Engineer: The target is kinesin light chain from Emiliania huxleyi.

Target sequence: MQKHGHPDIATALNNLADTCYLQGALEEAERLQRELWSFQRERLGDGHPQTLKVMGILLPVTLTAQGRFAEAMGLCSEAGSQMDEHLGEMHPHTIAAAALREVLAAHALYSAPPPI

Starting minibinder: MSKREERKEELRKRAGEVFKKNPDLREDIKKNLNKDTVEENKKKLEKAKEEGKDEDYDDYDDDEDNWAIMEVILEIALEIIDED

A model of the two together, with the target as the first chain:
Amino acid sequence: MQKHGHPDIATALNNLADTCYLQGALEEAERLQRELWSFQRERLGDGHPQTLKVMGILLPVTLTAQGRFAEAMGLCSEAGSQMDEHLGEMHPHTIAAAALREVLAAHALYSAPPPI
Amino acid sequence: MSKREERKEELRKRAGEVFKKNPDLREDIKKNLNKDTVEENKKKLEKAKEEGKDEDYDDYDDDEDNWAIMEVILEIALEIIDED
């Protein structure tokens, strides 16, 4: 019944990206997730939990499935730091990003990008 | 079977393909990932699942993606660590 919140654009993008991801259309899922990320940034701000979820969990998982580990690590790490500061260590998004980062760090230890 | 469990099984198949394509990732997990840290992260995720039901995330209904993805990642990591 309640499909409302903000206009249905964010919900539609998320649902379509989810469908593409589960069907294996990873390039289309990524494109839709980048649109969703841009939309959430404009609507809610860079540090909002819903914006950080796209940046640090959804998009990095799609990139990881594509084998793009360094890019996934960069986004996951940056968003995870913001989640830690704004949402706290026990927030579900923070825990999810930290877990993904640990798996990527096991591989990226040999090619991790330098911190700023 | 819940939507969450169906999605988790699909993600497990896809994660398996990633590890097949990237054997160096599998060996790096064995060598570099601490079993105690993975177990603690798994416990934190389970606790957050219980407490997350009380959080106010009404803007969209996709918290299940976080749980399914992370459960698959942590389960695979533990399986790789425990193989030898």
């Amino acid at each position: 019944m309640q499909k409302h919140g903000h206009p249905d654009i964010a919900t539609a993008l998320n649902n379509l990206a989810d469908t593409c991801y589960l069907q294996g259309a990873l390039e289309e899922a990524e494109r839709l997730q980048r649109e969703l990320w841009s939309f959430q940034r404009e609507r809610l701000g860079d540090g909002h939990p819903q914006t950080l979820k796209v940046m640090g969990i959804l998009l990095p998982v799609t990139l990881t499935a594509q084998g793009r580990f360094a890019e996934a690590m960069g986004l996951c790490s940056e968003a995870g730091s913001q989640m830690d500061e704004h949402l706290g260590e026990m927030h579900p998004h923070t825990i999810a990003a930290a877990a993904l980062r640990e798996v990527l760090a096991a591989h990226a230890l040999y090619s991790a990008p330098p911190p700023i | 079977m819940s939507k969450r469990e169906e999605r988790k099984e699909e993600l497990r198949k896809r994660a398996g393909e990633v590890f097949k394509k990237n054997p160096d990732l599998r060996e790096d997990i064995k060598k570099n990932l601490n079993k105690d840290t993975v177990e603690e992260n798994k416990k934190k995720l389970e606790k957050a699942k219980e407490e997350g039901k009380d959080e106010d995330y009404d803007d969209y209904d996709d918290d299940e993606d976080n749980w399914a993805i992370m459960e698959v990642i942590l389960e695979i990591a533990l399986e790789i660590i425990d193989e030898d």

Analyst: Every structure and binding outcome here is predicted by computation rather than measured.

Engineer: What does Arg14Leu do in the binder's first helix?

Analyst: The predicted effect is neutral, so the starting design remains the reference. Arg14 lies against target Tyr21 and Leu22 and hydrogen-bonds to the Tyr21 backbone. Leucine keeps both neighbours without that bond, which suggests the bond is dispensable.

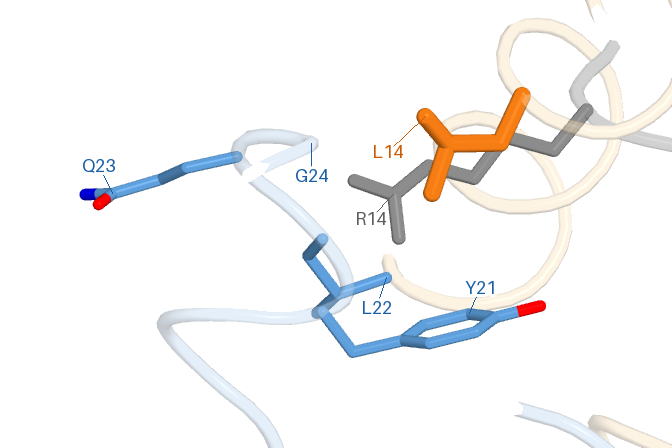
Arg14Leu beside target Tyr21 and Leu22, with the old side chain gray, the new one orange and target residues blue. Each close-up shows one of several predicted models, with close polar atoms joined by dashes; the text follows the consensus of the predictions, so the two can differ.

Engineer: And Arg7Leu, in the same helix?

Analyst: It underperforms in silico, and Arg7 stays. Arginine forms a salt bridge with target Asp18, whereas the leucine variant cannot be placed reliably on the target. Losing that charge pairing is a plausible cause.

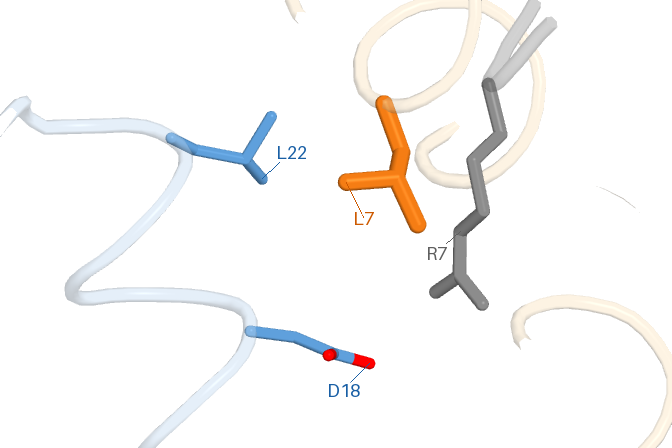
Arg7Leu with target Asp18 and Leu22.

Engineer: How does Ile69Met fare in the fourth helix?

Analyst: The modelled interface improves greatly, making this the reference. Both side chains touch target Val61, and binder Asn41 gains contact with target Ala99. Longer, flexible methionine may fit this nonpolar spot better, though the contacts hardly explain so large a gain.

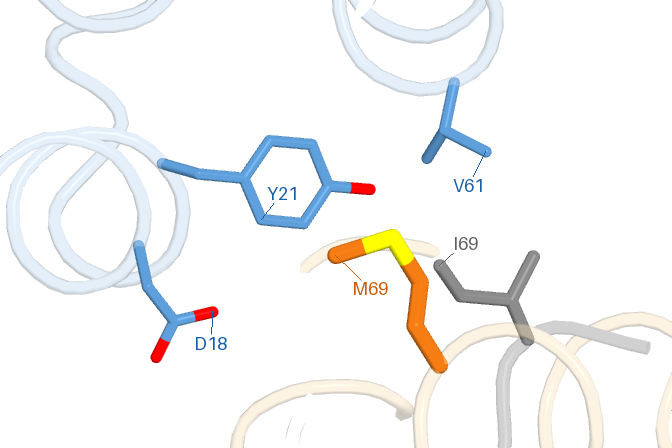
Ile69Met with target Asp18, Tyr21 and Val61.

Engineer: What about Leu33Phe, in the loop after the second helix?

Analyst: The predicted effect is strongly negative, so it is dropped. Leu33 nestles against target Glu102, Val103 and Ala106. With phenylalanine, no trustworthy arrangement of the complex emerges, perhaps because the rigid ring is difficult to accommodate.

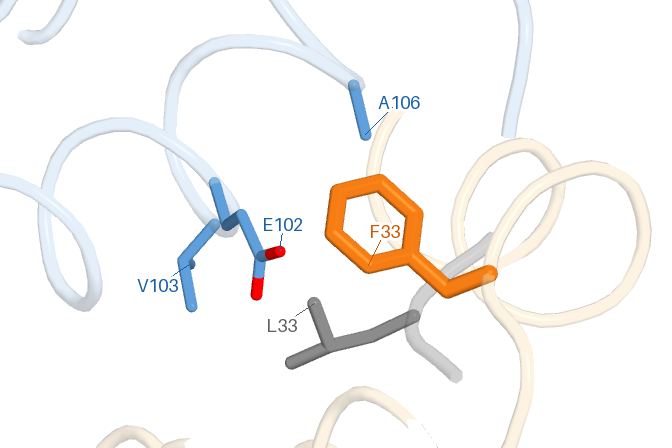
Leu33Phe with target Glu102, Val103 and Ala106.

Engineer: And Leu33Ile?

Analyst: The modelled interface deteriorates, and leucine stays. Isoleucine retains target Glu102 and Val103 but misses Ala106, while binder Met70 loses target Leu100. Since the two isomers are equal in size, branching next to the backbone may be the problem.

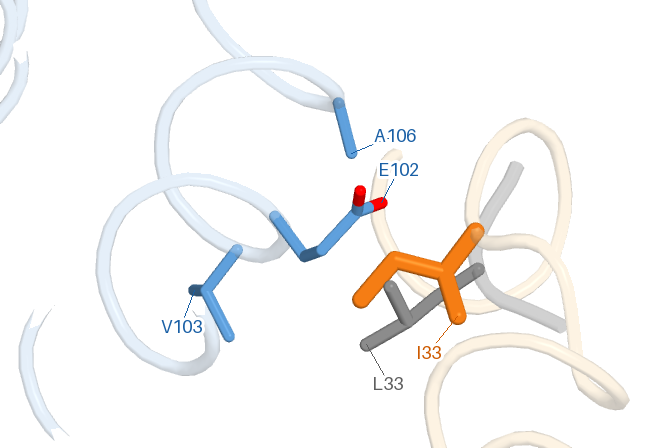
Leu33Ile beside target Glu102, Val103 and Ala106.

Engineer: What happens with Arg14Ile?

Analyst: This variant underperforms the reference in silico and is set aside. Isoleucine touches target Tyr21 and Leu22 but lacks arginine's hydrogen bonds to their backbones. Leucine is tolerated without such bonds, so isoleucine's shape or lower helix preference is the likelier cause.

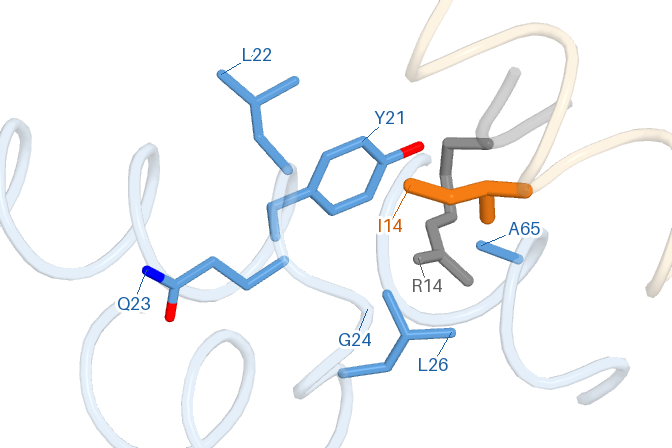
Arg14Ile with target Tyr21, Leu22 and their neighbours.

Engineer: What about Asn22His in the first loop, together with Asp28Ala in the second helix?

Analyst: The predicted effect is positive, and both enter the reference. His22 keeps asparagine's contact with target Phe69 and adds hydrogen bonds to the backbones of target Ala65 and Gly67. Ala28 gives up a hydrogen bond to target His107 but rests against that ring and Tyr110, while binder Asp24 now bonds to His107. Either change, or both, could be responsible.

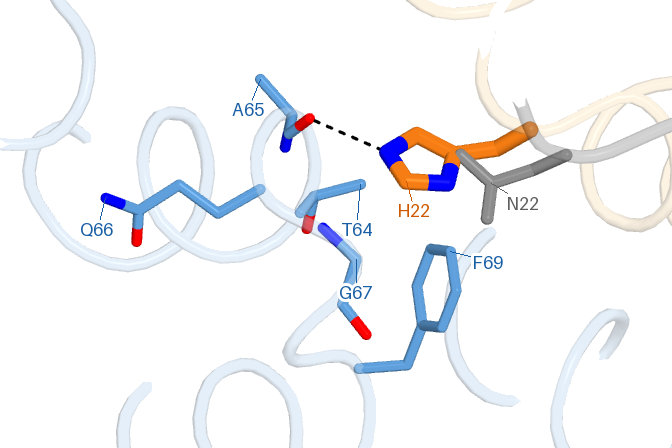
Asn22His with target Ala65, Gly67 and Phe69.

Engineer: How does Leu25Gln do in the second helix?

Analyst: The modelled interface deteriorates sharply, so Leu25 remains. Glutamine still touches target Phe69 and His107 and even bonds to the Val103 backbone, but binder His22 loses its bond to target Gly67. Burying a polar amide beside those rings probably costs more than the new bond repays.

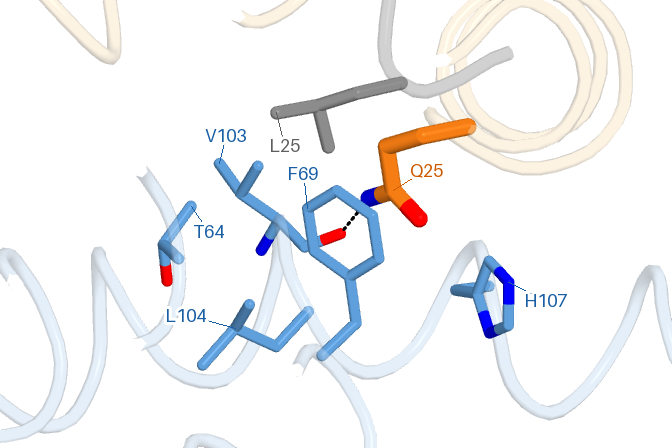
Leu25Gln with target Phe69, Val103 and His107.

Engineer: What does Leu33Tyr give?

Analyst: A negative predicted effect, leaving the reference as it is. Tyrosine touches target Glu102 and Val103 and hydrogen-bonds to Glu102, but loses Ala106. Binder Thr37 also parts from that glutamate. As with phenylalanine, a ring seems to fit poorly, although the hydroxyl may compensate somewhat.

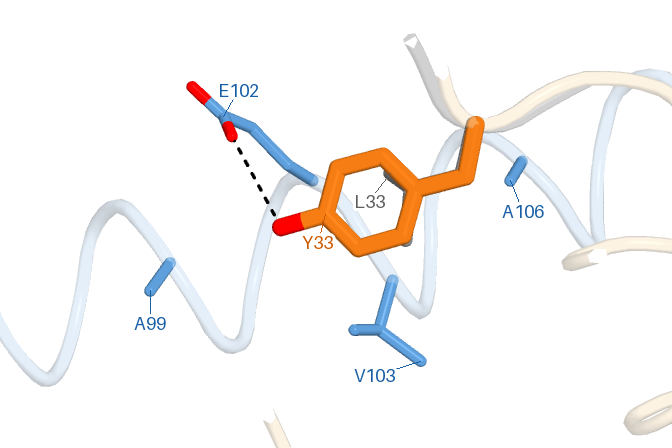
Leu33Tyr with target Ala99, Glu102, Val103 and Ala106.

Engineer: And Asn66Ala, in the fourth helix?

Analyst: It outperforms the reference in silico and replaces it. Asparagine's hydrogen bond to target His93 gives way to alanine's contacts with target Lys53 and Leu58, and binder Asp63 gains a bond to target Gln50. A small, helix-friendly residue may let this stretch settle more comfortably.

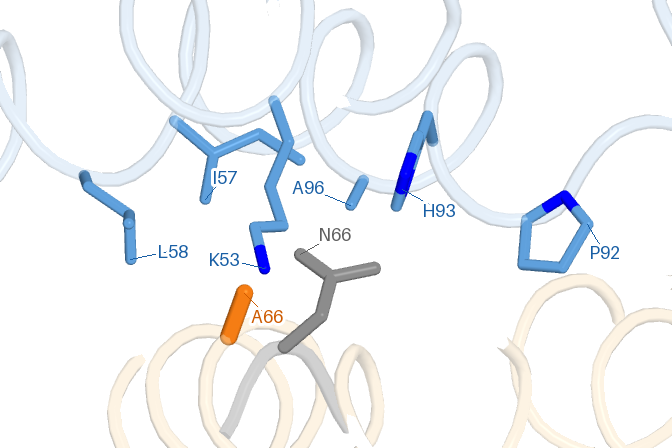
Asn66Ala with target Lys53, Leu58 and His93.

Engineer: How about Leu33Gln?

Analyst: The modelled interface holds about level, and leucine is retained. Glutamine touches only target Val103, so leucine's contacts with Glu102 and Ala106 appear inessential. Shape may matter more than polarity here, since neither tolerated residue has a ring or branches next to the backbone.

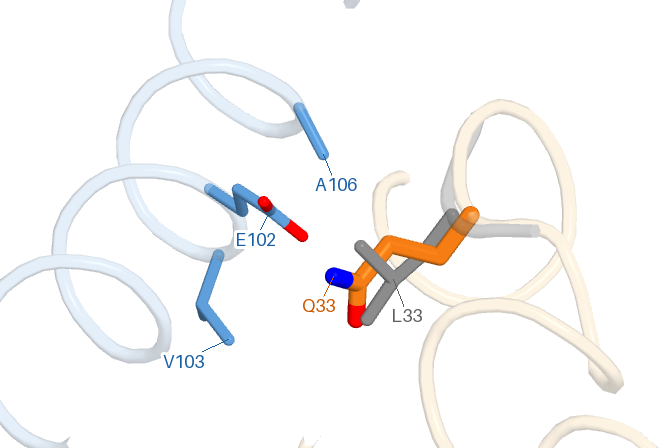
Leu33Gln near target Glu102, Val103 and Ala106.

Engineer: What comes of Asn41Arg with Leu45Ala, both in the third helix?

Analyst: The pair underperforms badly in silico and is discarded. Arg41 keeps asparagine's contact with target Ala99 and adds Ala98 and a salt bridge to Glu102. Ala45 loses leucine's contact with target Pro92 and only grazes Ile95. Lost nonpolar packing or arginine's bulk could be to blame, but this variant cannot separate them.

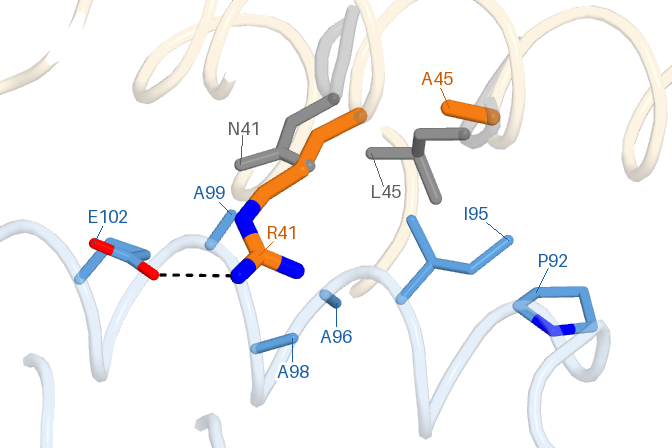
Asn41Arg and Leu45Ala with target Pro92, Ile95, Ala99 and Glu102.

Engineer: And Asp59Asn, in the loop before the fourth helix?

Analyst: The predicted effect is negligible, so Asp59 stays. Aspartate touches target Gln50, while asparagine finds no lasting partner. Binder Asp65 gains a hydrogen bond to target Asn14 and a salt bridge to Lys53, without any net benefit.

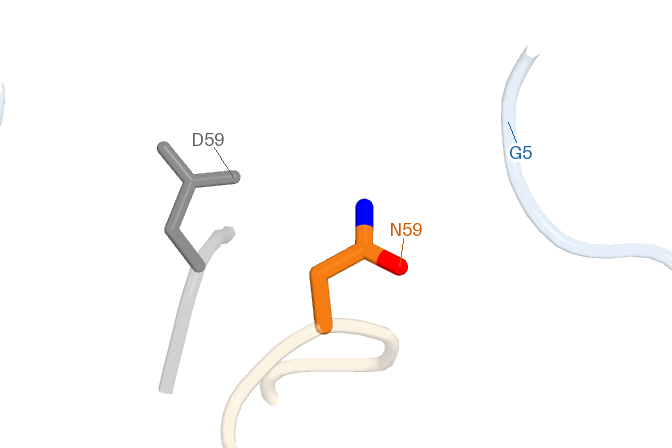
Asp59Asn with target Gly5, the old binder superimposed on the new pose.

Engineer: What about Gly52Trp in the third helix, with Asp62Gln in the fourth?

Analyst: The modelled interface improves, and both changes join the reference. Where glycine has no stable contact, tryptophan reaches target His91 and Pro92. Gln62 meets target Asn14, whereas aspartate only brushes Lys53. Covering more surface plausibly helps, though neither change can be credited alone.

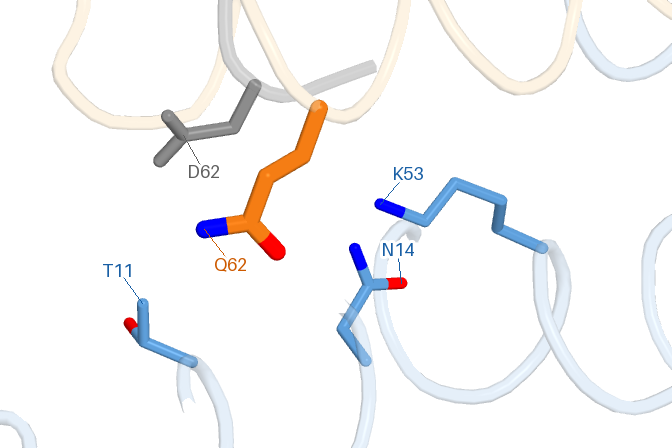
Asp62Gln with target Thr11, Asn14 and Lys53.

Engineer: How does Asn41Asp fare?

Analyst: It roughly matches the reference in silico and is not adopted. Similar in size to asparagine, aspartate keeps the contact with target Ala99. Its negative charge sits near target Glu102, apparently at little cost.

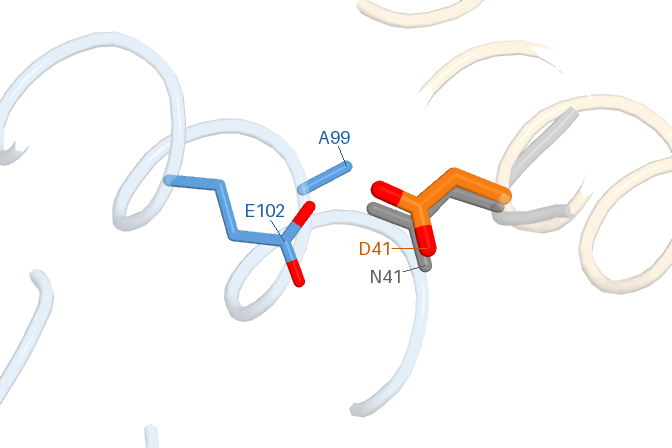
Asn41Asp with target Ala99 and Glu102.

Engineer: And Asp24Ser in the second helix, with Asp58Glu in the loop before the fourth?

Analyst: The predicted effect is neutral, and neither is carried forward. Serine preserves the hydrogen bond to target His107 and the contact with Tyr110, so charge seems unnecessary there. Position 58 has no consistent partner either way. Binder Arg7 loses its salt bridge to target Asp18, so that bridge alone may not explain the Arg7Leu result.

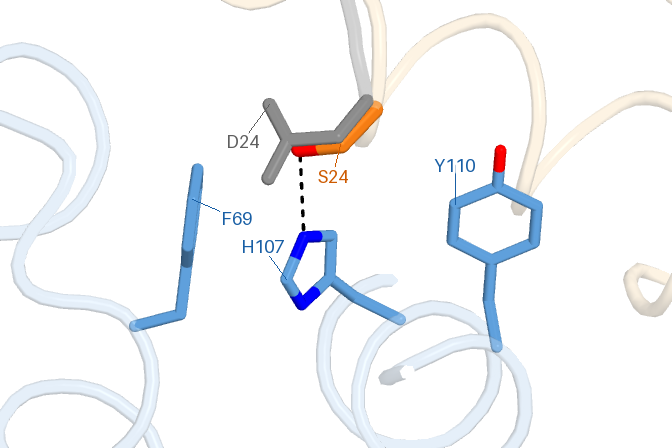
Asp24Ser with target Phe69, His107 and Tyr110.

Engineer: What does Arg14Met do?

Analyst: The modelled interface is about as good as before, so Arg14 stays. Methionine gives up the backbone hydrogen bonds, keeps target Tyr21 and reaches Gly24 and Leu26. As with leucine, packing appears sufficient.

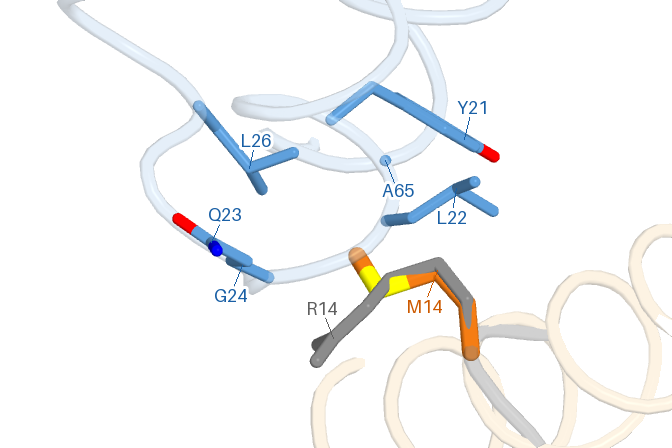
Arg14Met with target Tyr21, Gly24 and Leu26.

Engineer: Which design is best overall?

Analyst: The one carrying Asn22His, Asp28Ala, Gly52Trp, Asp62Gln, Asn66Ala and Ile69Met. It far outperforms the start in silico, with a confidently predicted interface.

Final sequence: MSKREERKEELRKRAGEVFKKHPDLREAIKKNLNKDTVEENKKKLEKAKEEWKDEDYDDYDQDEDAWAMMEVILEIALEIIDED

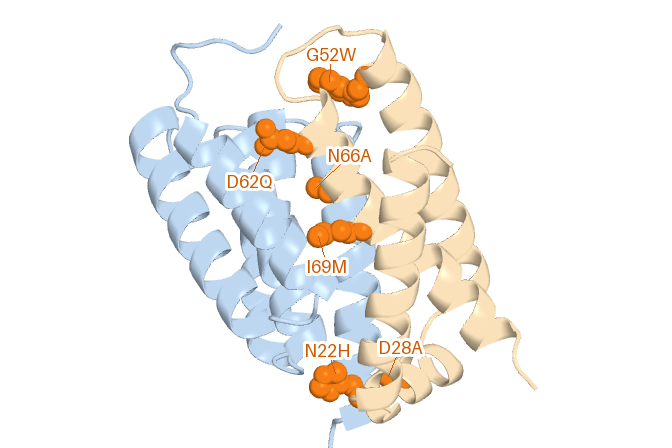
The final complex, with the target pale blue, the binder pale orange and side chains that differ from the start as orange spheres.

Engineer: What does this target want from a binder?

Analyst: The predictions favor a nonpolar core: binder Met69 against target Tyr21 and Leu58, Met70 against target Ala96, Ala99 and Leu100, and Leu25 against target Phe69 and His107, with a small alanine at binder position 66. Around it, they favor Arg7 near target Asp18 and arginine, leucine or methionine at position 14 against target Tyr21.

Two pairs are supported only jointly. One is His22 bonding to the target backbone, with Ala28 beside target Tyr110. The other is Trp52 on target His91 and Pro92, with Gln62 beside target Asn14.

In the binder, the predictions argue against leucine at 7, isoleucine at 14 or 33, aromatic rings at 33, glutamine at 25, and Arg41 combined with Ala45. An added hydrogen bond or salt bridge does not by itself ensure better predicted binding, and the side chain's fit seems to matter more.